Design review: a minibinder against an olive replication protein A domain

The starting design is a helical minibinder of 93 residues. Its target is the first OB fold domain-containing protein of the replication protein A 70 kDa DNA-binding subunit B/D type, from Olea europaea subsp. europaea.

Target sequence: MAAPHKFILQISASKTNWSVKVIVVRKQFPKTARNSNSRYQNLTLMDLERKEITATMYDANITALNNQFELGKTNIVSNATVKDFKSEFRSFPEQKMWNVTGRTNVEELNEDNLNVMFSKFELTAFK

Starting binder: SKEMRQARNILRKLLRAAKNMIKYMEKNGYDEDDLKMAKKIYKKLKKAENSNVSEKVLKKVLRKALLVIQEIRKILKHGGSDSAFDEYIDFNQ

The two are predicted to dock like this:
Amino acid sequence: MAAPHKFILQISASKTNWSVKVIVVRKQFPKTARNSNSRYQNLTLMDLERKEITATMYDANITALNNQFELGKTNIVSNATVKDFKSEFRSFPEQKMWNVTGRTNVEELNEDNLNVMFSKFELTAFK
Amino acid sequence: SKEMRQARNILRKLLRAAKNMIKYMEKNGYDEDDLKMAKKIYKKLKKAENSNVSEKVLKKVLRKALLVIQEIRKILKHGGSDSAFDEYIDFNQ
């Protein structure tokens, strides 16, 4: 039985078996962590209610999933690990982020939302 | 087509953004590797503007350009690093 897609604000750390339809609105370059050999890559994902969340991929998951997350493309993301932002970096109380792991399912849809992503890019540029 | 017209509009706006970014970086003496990256993407955008590329090829160029420009904007805004946030992300692994 397929559960209906949720929205970002409905996802908590305790929730299981969830999926969210998201557009990739930002994709940073992979970087090497300062205090370890780990590599990470940050994405900003936006759901259909235009809520955003930061998603991070580490190490081998960057290579395995990078081609799934292209700017303006729509994906169904399932069961990412939900984490709290450290209080110093939160824009609002209880802000969450996602770690995209090997357990996370990512299904690319044949939808192109480059126009929507670009509109978001213009609105947030040079704030 | 409507999609092609929208993509060409985005192309025009990205060309303006990249050009302004390069001018700002040259005036303010930013790192040569960052400036080269900005110039490379400007050249790729300009080439796409001047040629009759398919919608698919154009969108691929636009996605790459958006990725690069977003990164350079972060560099310009934060002096080349999101170091506090990067350290936080490292800790959360």
């Amino acid at each position: 039985m397929a559960a209906p897609h949720k929205f970002i604000l409905q996802i908590s750390a305790s929730k299981t078996n969830w999926s969210v339809k998201v557009i990739v609105v930002r994709k940073q370059f992979p970087k090497t962590a300062r205090n370890s050999n780990s590599r990470y890559q940050n994405l900003t994902l936006m759901d259909l209610e235009r809520k955003e969340i930061t998603a991070t991929m580490y190490d081998a998951n960057i290579t395995a999933l990078n081609n799934q997350f292209e700017l303006g493309k729509t994906n169904i993301v399932s069961n990412a690990t939900v984490k709290d932002f450290k209080s110093e970096f939160r824009s609002f109380p209880e802000q969450k982020m996602w770690n995209v792991t090997g357990r996370t399912n990512v299904e690319e849809l044949n939808e192109d939302n480059l126009n929507v992503m670009f509109s978001k890019f213009e609105l947030t540029a040079f704030k | 087509s409507k999609e092609m017209r929208q993509a060409r509009n985005i192309l025009r706006k990205l060309l303006r953004a990249a050009k302004n970014m390069i001018k700002y970086m040259e005036k303010n003496g930013y790192d040569e590797d960052d400036l080269k990256m900005a110039k490379k993407i400007y050249k790729k955008l300009k080439k796409a503007e001047n040629s009759n590329v398919s919608e698919k090829v154009l969108k691929k160029v636009l996605r790459k350009a958006l990725l690069v420009i977003q990164e350079i904007r972060k560099i310009l805004k934060h002096g080349g690093s999101d170091s506090a946030f990067d350290e936080y992300i490292d800790f959360n692994q």

Binder helices 1 and 3 lie against a target helix bearing Leu114, Met117, Phe118 and Phe121. Binder helix 4 reaches a second surface, around the target's Tyr40, Tyr58, Phe85 and Phe89. All structures and binding outcomes here are computed predictions, with nothing measured. Each variant is made from, and compared with, the baseline, meaning the best design so far.

1. The binder with Arg63Leu + Asp90Gln is predicted to outbind the baseline. In helix 3, Arg63 forms a salt bridge with the target's Asp112 but sits near the like charge of its Lys73; leucine instead packs on target Gly72 and Met117. In helix 4, Gln90 trades aspartate's hydrogen bonds to target Asn35 and Ser36 for one to the Arg34 backbone, and adds packing on Tyr40. Relief of repulsion and better packing may both help. Both edits are carried forward.

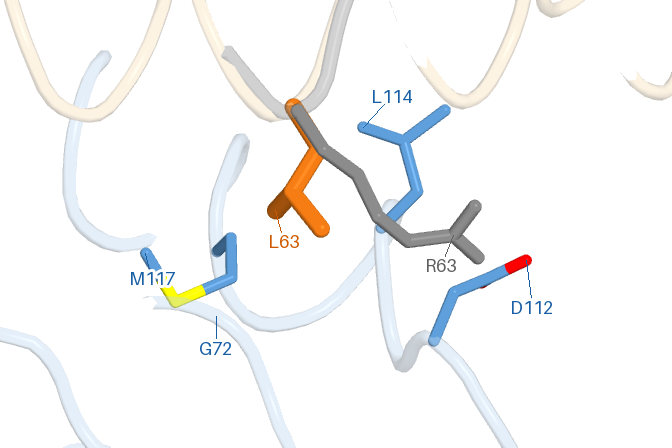
Arg63Leu near target Gly72, Asp112, Leu114 and Met117, with the old binder overlaid on the new pose, the old side chain gray, the new one orange and target residues blue. Only one of the repeated predictions is pictured each time, with dashes for its possible hydrogen bonds; only those that persist from model to model count as bonds in the text.

2. Within the binder, Leu67Val + Phe85Tyr sharply decreases predicted affinity. In the baseline, helix 3's Leu67 packs on target Val25, Leu71 and Met117, and helix 4's Phe85 on target Thr54, Phe85 and Phe89. The variant has no reliable pose, so its contacts cannot be read. Valine's shorter reach or tyrosine's added hydroxyl could be responsible.

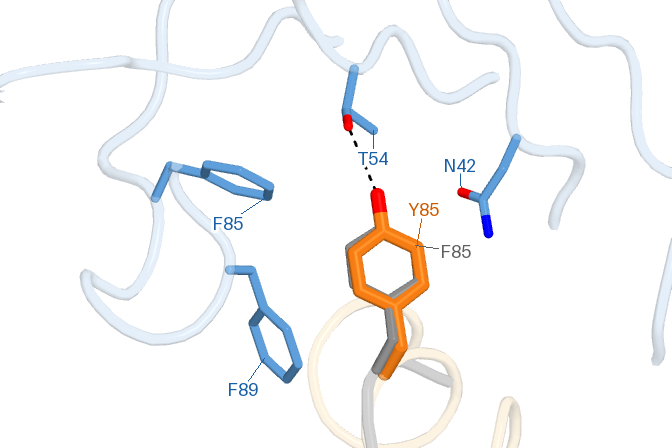
Phe85Tyr beside target Asn42, Thr54, Phe85 and Phe89.

3. For the Phe85Ala + Gln90Glu variant, the computed strength of binding shrinks greatly. Again the binder cannot be placed with confidence. Alanine removes the ring that meets the target's phenylalanines, and glutamate puts a charge where glutamine lies against target Ala33 and Tyr40. The two effects cannot be separated here.

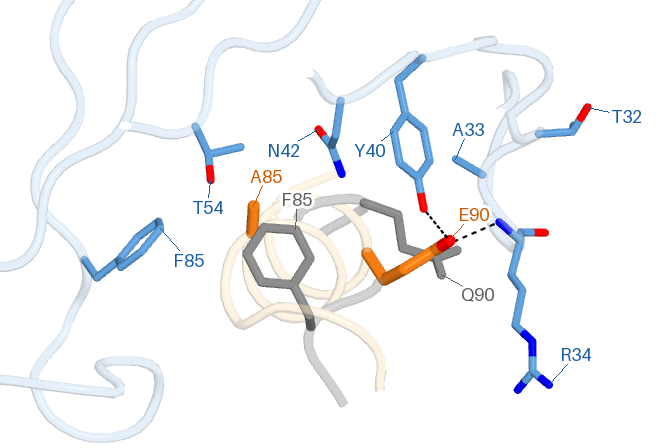
Phe85Ala + Gln90Glu with target Ala33, Arg34, Tyr40, Thr54 and Phe85.

4. For Glu71Gln + Glu87Asp, we'd expect weaker binding than the baseline's. Helix 3's Glu71 forms a salt bridge with target Arg26, whereas glutamine packs on that arginine and hydrogen-bonds to the Lys27 backbone. Asp87 in helix 4 preserves the bridge to target Arg34. The lost charge pair is a plausible cause, though binder Lys13 and Leu14 also lose contact with target Phe118. The baseline stands.

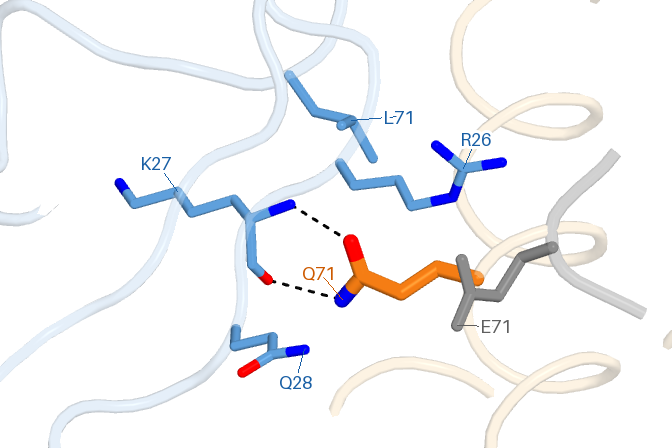
Glu71Gln near target Arg26, Lys27 and Gln28.

5. The binder with Gln70Met is predicted to outperform the baseline. Gln70 in helix 3 rests on target Phe121; methionine keeps that contact and also reaches Lys120, while binder Tyr24 gains packing on target Phe126. A flexible nonpolar chain probably suits the aromatic ring and lysine's hydrocarbon stem better than an amide does. Met70 joins the baseline.

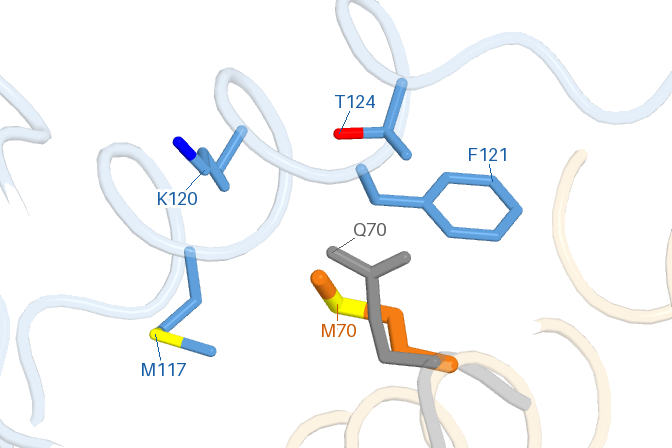
Gln70Met among target Met117, Lys120, Phe121 and Thr124.

6. The Arg73Lys edit lowers the binder's modelled affinity. Arg73 in helix 3 packs on target Phe121 and Phe126 and hydrogen-bonds to the Thr124 backbone. Lysine engages Thr124 more closely and keeps Phe126, but lets go of Phe121. Since the charge is unchanged, arginine's length and flat guanidinium group, which suits aromatic neighbours, likely matter. Arg73 stays.

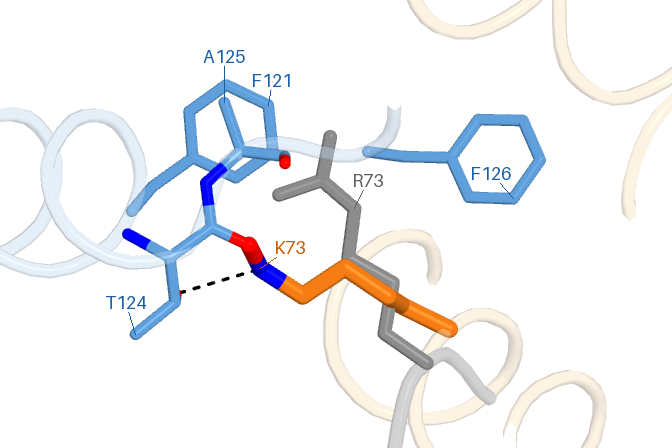
Arg73Lys beside target Phe121, Thr124 and Phe126.

7. For the Gln93Ser variant, the predicted strength of binding stays about the same. Either residue at the binder's C-terminus packs on target Tyr58 and uses its own backbone to hydrogen-bond with Lys83. That bond needs no particular side chain, which may explain the tolerance. The baseline keeps Gln93.

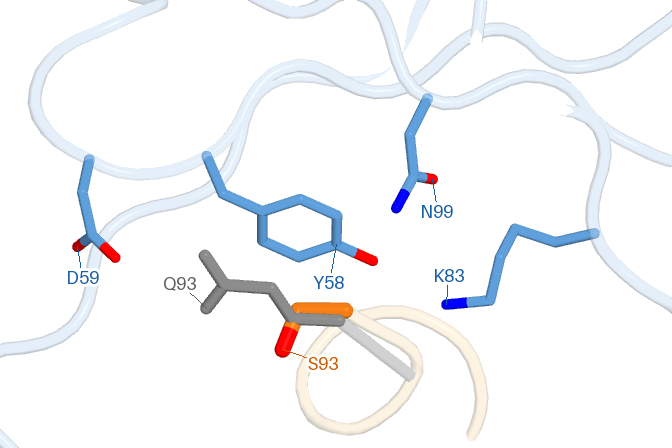
Gln93Ser near target Tyr58, Asp59 and Lys83.

8. With Ile10Thr + Lys13Arg, we'd expect binding to be much weaker than the baseline's. Both sites are in helix 1. Ile10 covers target Leu114 and Phe118, but the smaller, more polar threonine reaches only Phe118. Arg13 retains lysine's salt bridge with target Glu122 and loses its packing on Phe118. Poorer coverage of this nonpolar face is a likely cost, and neither edit is kept.

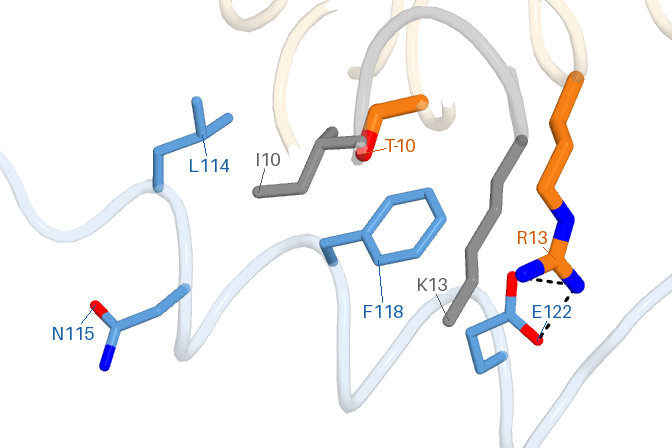
Ile10Thr + Lys13Arg against target Leu114, Phe118 and Glu122.

9. The binder with Leu66Phe + Phe85Asn is predicted to fall far short of the baseline. In helix 3, Phe66 meets the same target residues as leucine: Met117, Phe118 and Phe121. However, binder Ile10 and Leu62 come away from target Leu114, suggesting that the bulkier ring displaces its neighbours. Asn85 still touches target Phe85 and Phe89, but loses Thr54 and brings a polar group to an aromatic patch. Either edit could be at fault.

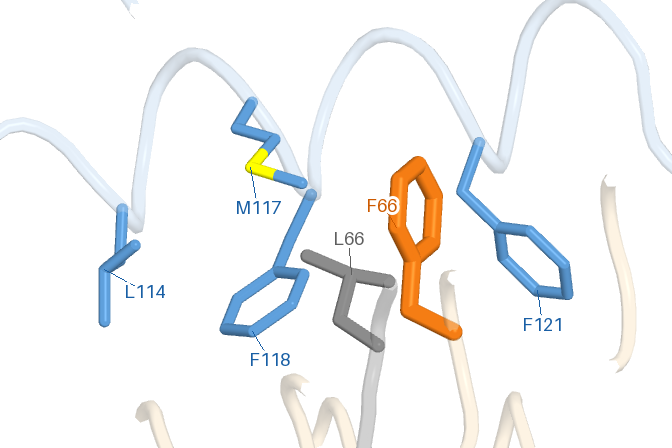
Leu66Phe against target Leu114, Met117, Phe118 and Phe121.

10. Within the binder, Leu63Ile increases predicted affinity. Isoleucine keeps leucine's packing on target Gly72 and Met117 and adds Leu114. The two residues are equal in size and both nonpolar, so branching closer to the backbone probably fits this spot better. Ile63 is carried forward.

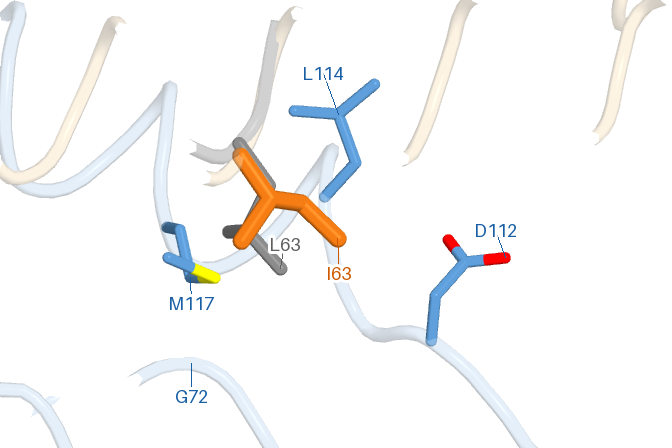
Leu63Ile among target Gly72, Leu114 and Met117.

11. For the Ile63Tyr + Asp86Met variant, modelled binding weakens greatly. Tyr63 keeps isoleucine's partners, extends to target Asp112 and Asn113, and hydrogen-bonds to the Asn113 and Leu114 backbone. In helix 4, Asp86 has a salt bridge with target Lys31 and a hydrogen bond to Tyr40, while methionine finds no lasting partner. The pose shifts, and binder Phe85 leaves target Thr54 and Phe85. The lost polar anchor or tyrosine's bulk may outweigh the new contacts, and the baseline is unchanged.

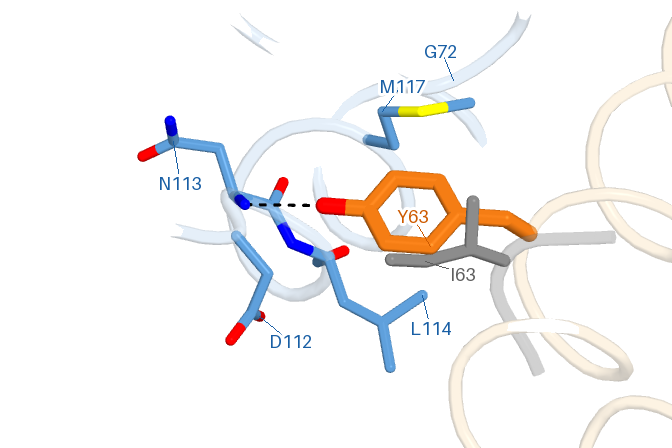
Ile63Tyr beside target Gly72, Asp112, Asn113, Leu114 and Met117.

12. For Arg73Lys, now made with Ile63 in place, we'd expect far weaker binding than the baseline's. Lysine again gives up target Phe121, keeps Phe126 and hydrogen-bonds to the Thr124 backbone. This supports a need for arginine's aromatic packing, though the contacts do not explain why the penalty is larger than in variant 6.

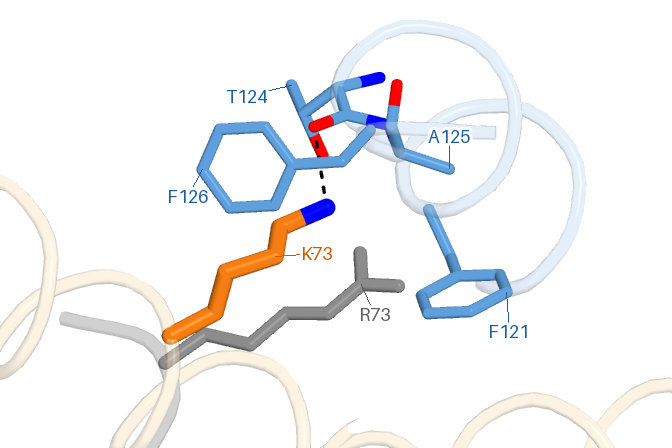
Arg73Lys with target Phe121, Thr124, Ala125 and Phe126.

13. The binder with Phe91Glu is predicted to roughly match the baseline. Phe91 in helix 4 lies against target Arg34. Glutamate makes no persistent contact despite that nearby positive charge, while binder Gln90 and Gln93 gain hydrogen bonds to target Tyr40 and Ser38. The ring may contribute little, or those bonds may offset its loss. Phe91 is retained.

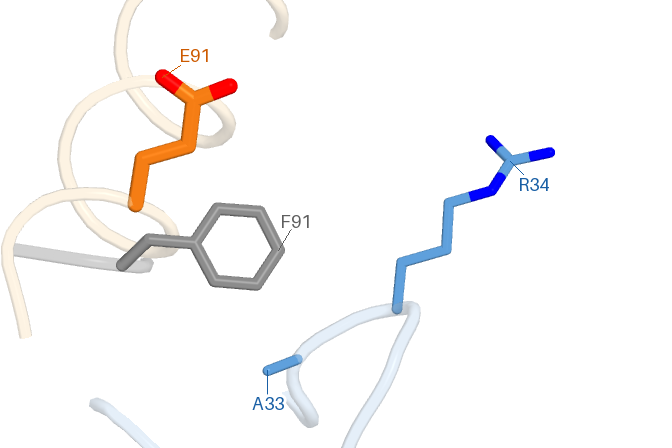
Phe91Glu near target Ala33 and Arg34.

14. The Ile63Arg edit greatly decreases the binder's computed affinity. The restored starting residue touches target Gly72 and Met117, but loses Leu114 and sits near the like charge of target Lys73, without recovering the Asp112 salt bridge. This single edit shows that position 63 matters in its own right, probably through both packing and charge. Ile63 stays.

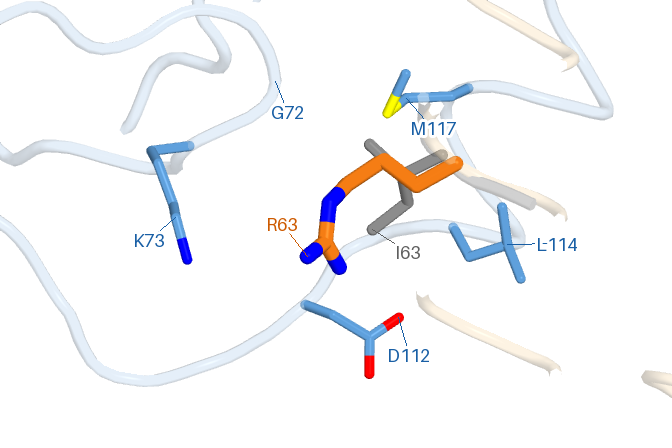
Ile63Arg among target Gly72, Lys73, Asp112, Leu114 and Met117.

15. For the Leu67Met variant, the predicted strength of binding shrinks. Methionine packs on the same target residues as leucine, Val25, Leu71 and Met117, so the contacts do not explain the decline. Leucine's branched, less flexible shape may simply fit better, and it is kept.

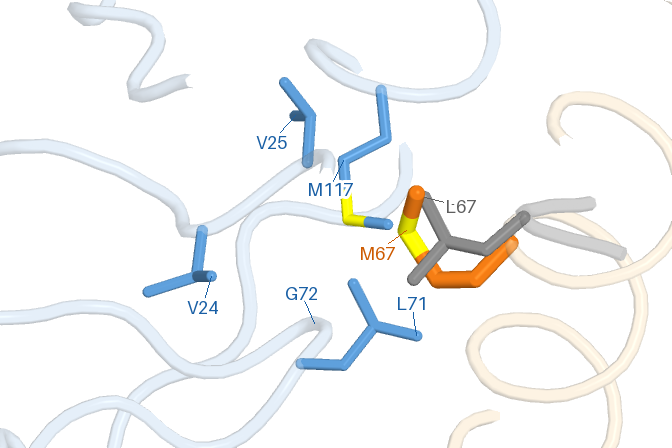
Leu67Met against target Val25, Leu71 and Met117.

16. With Arg73Lys + Phe85Ala, we'd expect binding to be weaker than the baseline's. Binder Lys73 hydrogen-bonds to target Thr124 but packs on neither Phe121 nor Phe126. Ala85 only grazes target Phe89, while binder Ile89 picks up target Thr56 and Phe85. The decline is milder than for Arg73Lys alone in variant 12, so the alanine cannot be assigned a cost of its own. Neither edit is kept.

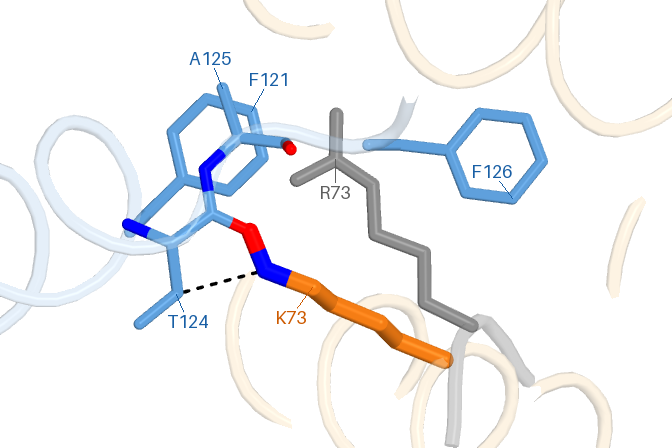
Arg73Lys near target Phe121, Thr124 and Phe126.

The best design overall is variant 10, which carries Arg63Ile + Gln70Met + Asp90Gln relative to the start. It is predicted to bind far better than the starting design, with a confidently modelled interface.

Final binder: SKEMRQARNILRKLLRAAKNMIKYMEKNGYDEDDLKMAKKIYKKLKKAENSNVSEKVLKKVLIKALLVIMEIRKILKHGGSDSAFDEYIQFNQ

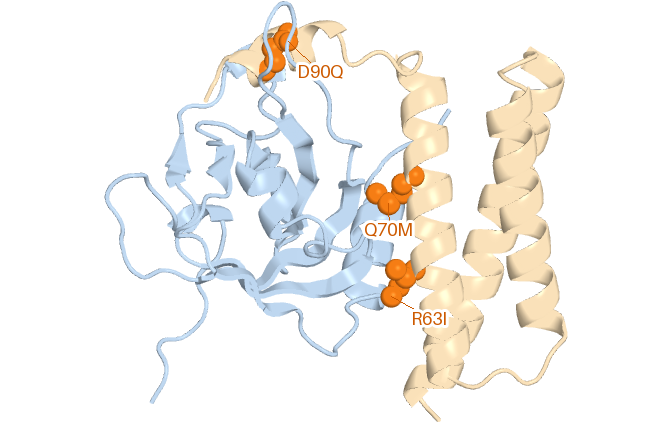
The whole final complex, with the target pale blue, the binder pale orange and the side chains changed by Arg63Ile + Gln70Met + Asp90Gln as orange spheres.

The predictions favor close nonpolar packing on the target's Leu114, Met117, Phe118 and Phe121 and the neighbouring Val25 and Leu71. Single edits give the firmest guidance, all in binder helix 3: isoleucine at 63, leucine at 67, methionine at 70, and arginine at 73 against target Phe121 and Phe126. They argue against arginine at 63, methionine at 67 and lysine at 73.

Paired edits suggest, less firmly, keeping binder Ile10, Lys13 and Leu66 on that same face, and Phe85 against the target's Phe85 and Phe89. The predictions also lean toward acidic side chains at binder positions 71 and 86, opposite target Arg26 and Lys31, and neutral glutamine at 90. Binder positions 91 and 93 tolerate the edits tried. Avoid exchanging fitted nonpolar packing or a salt bridge for extra bulk or hydrogen bonds, since added contacts alone do not ensure stronger predicted binding.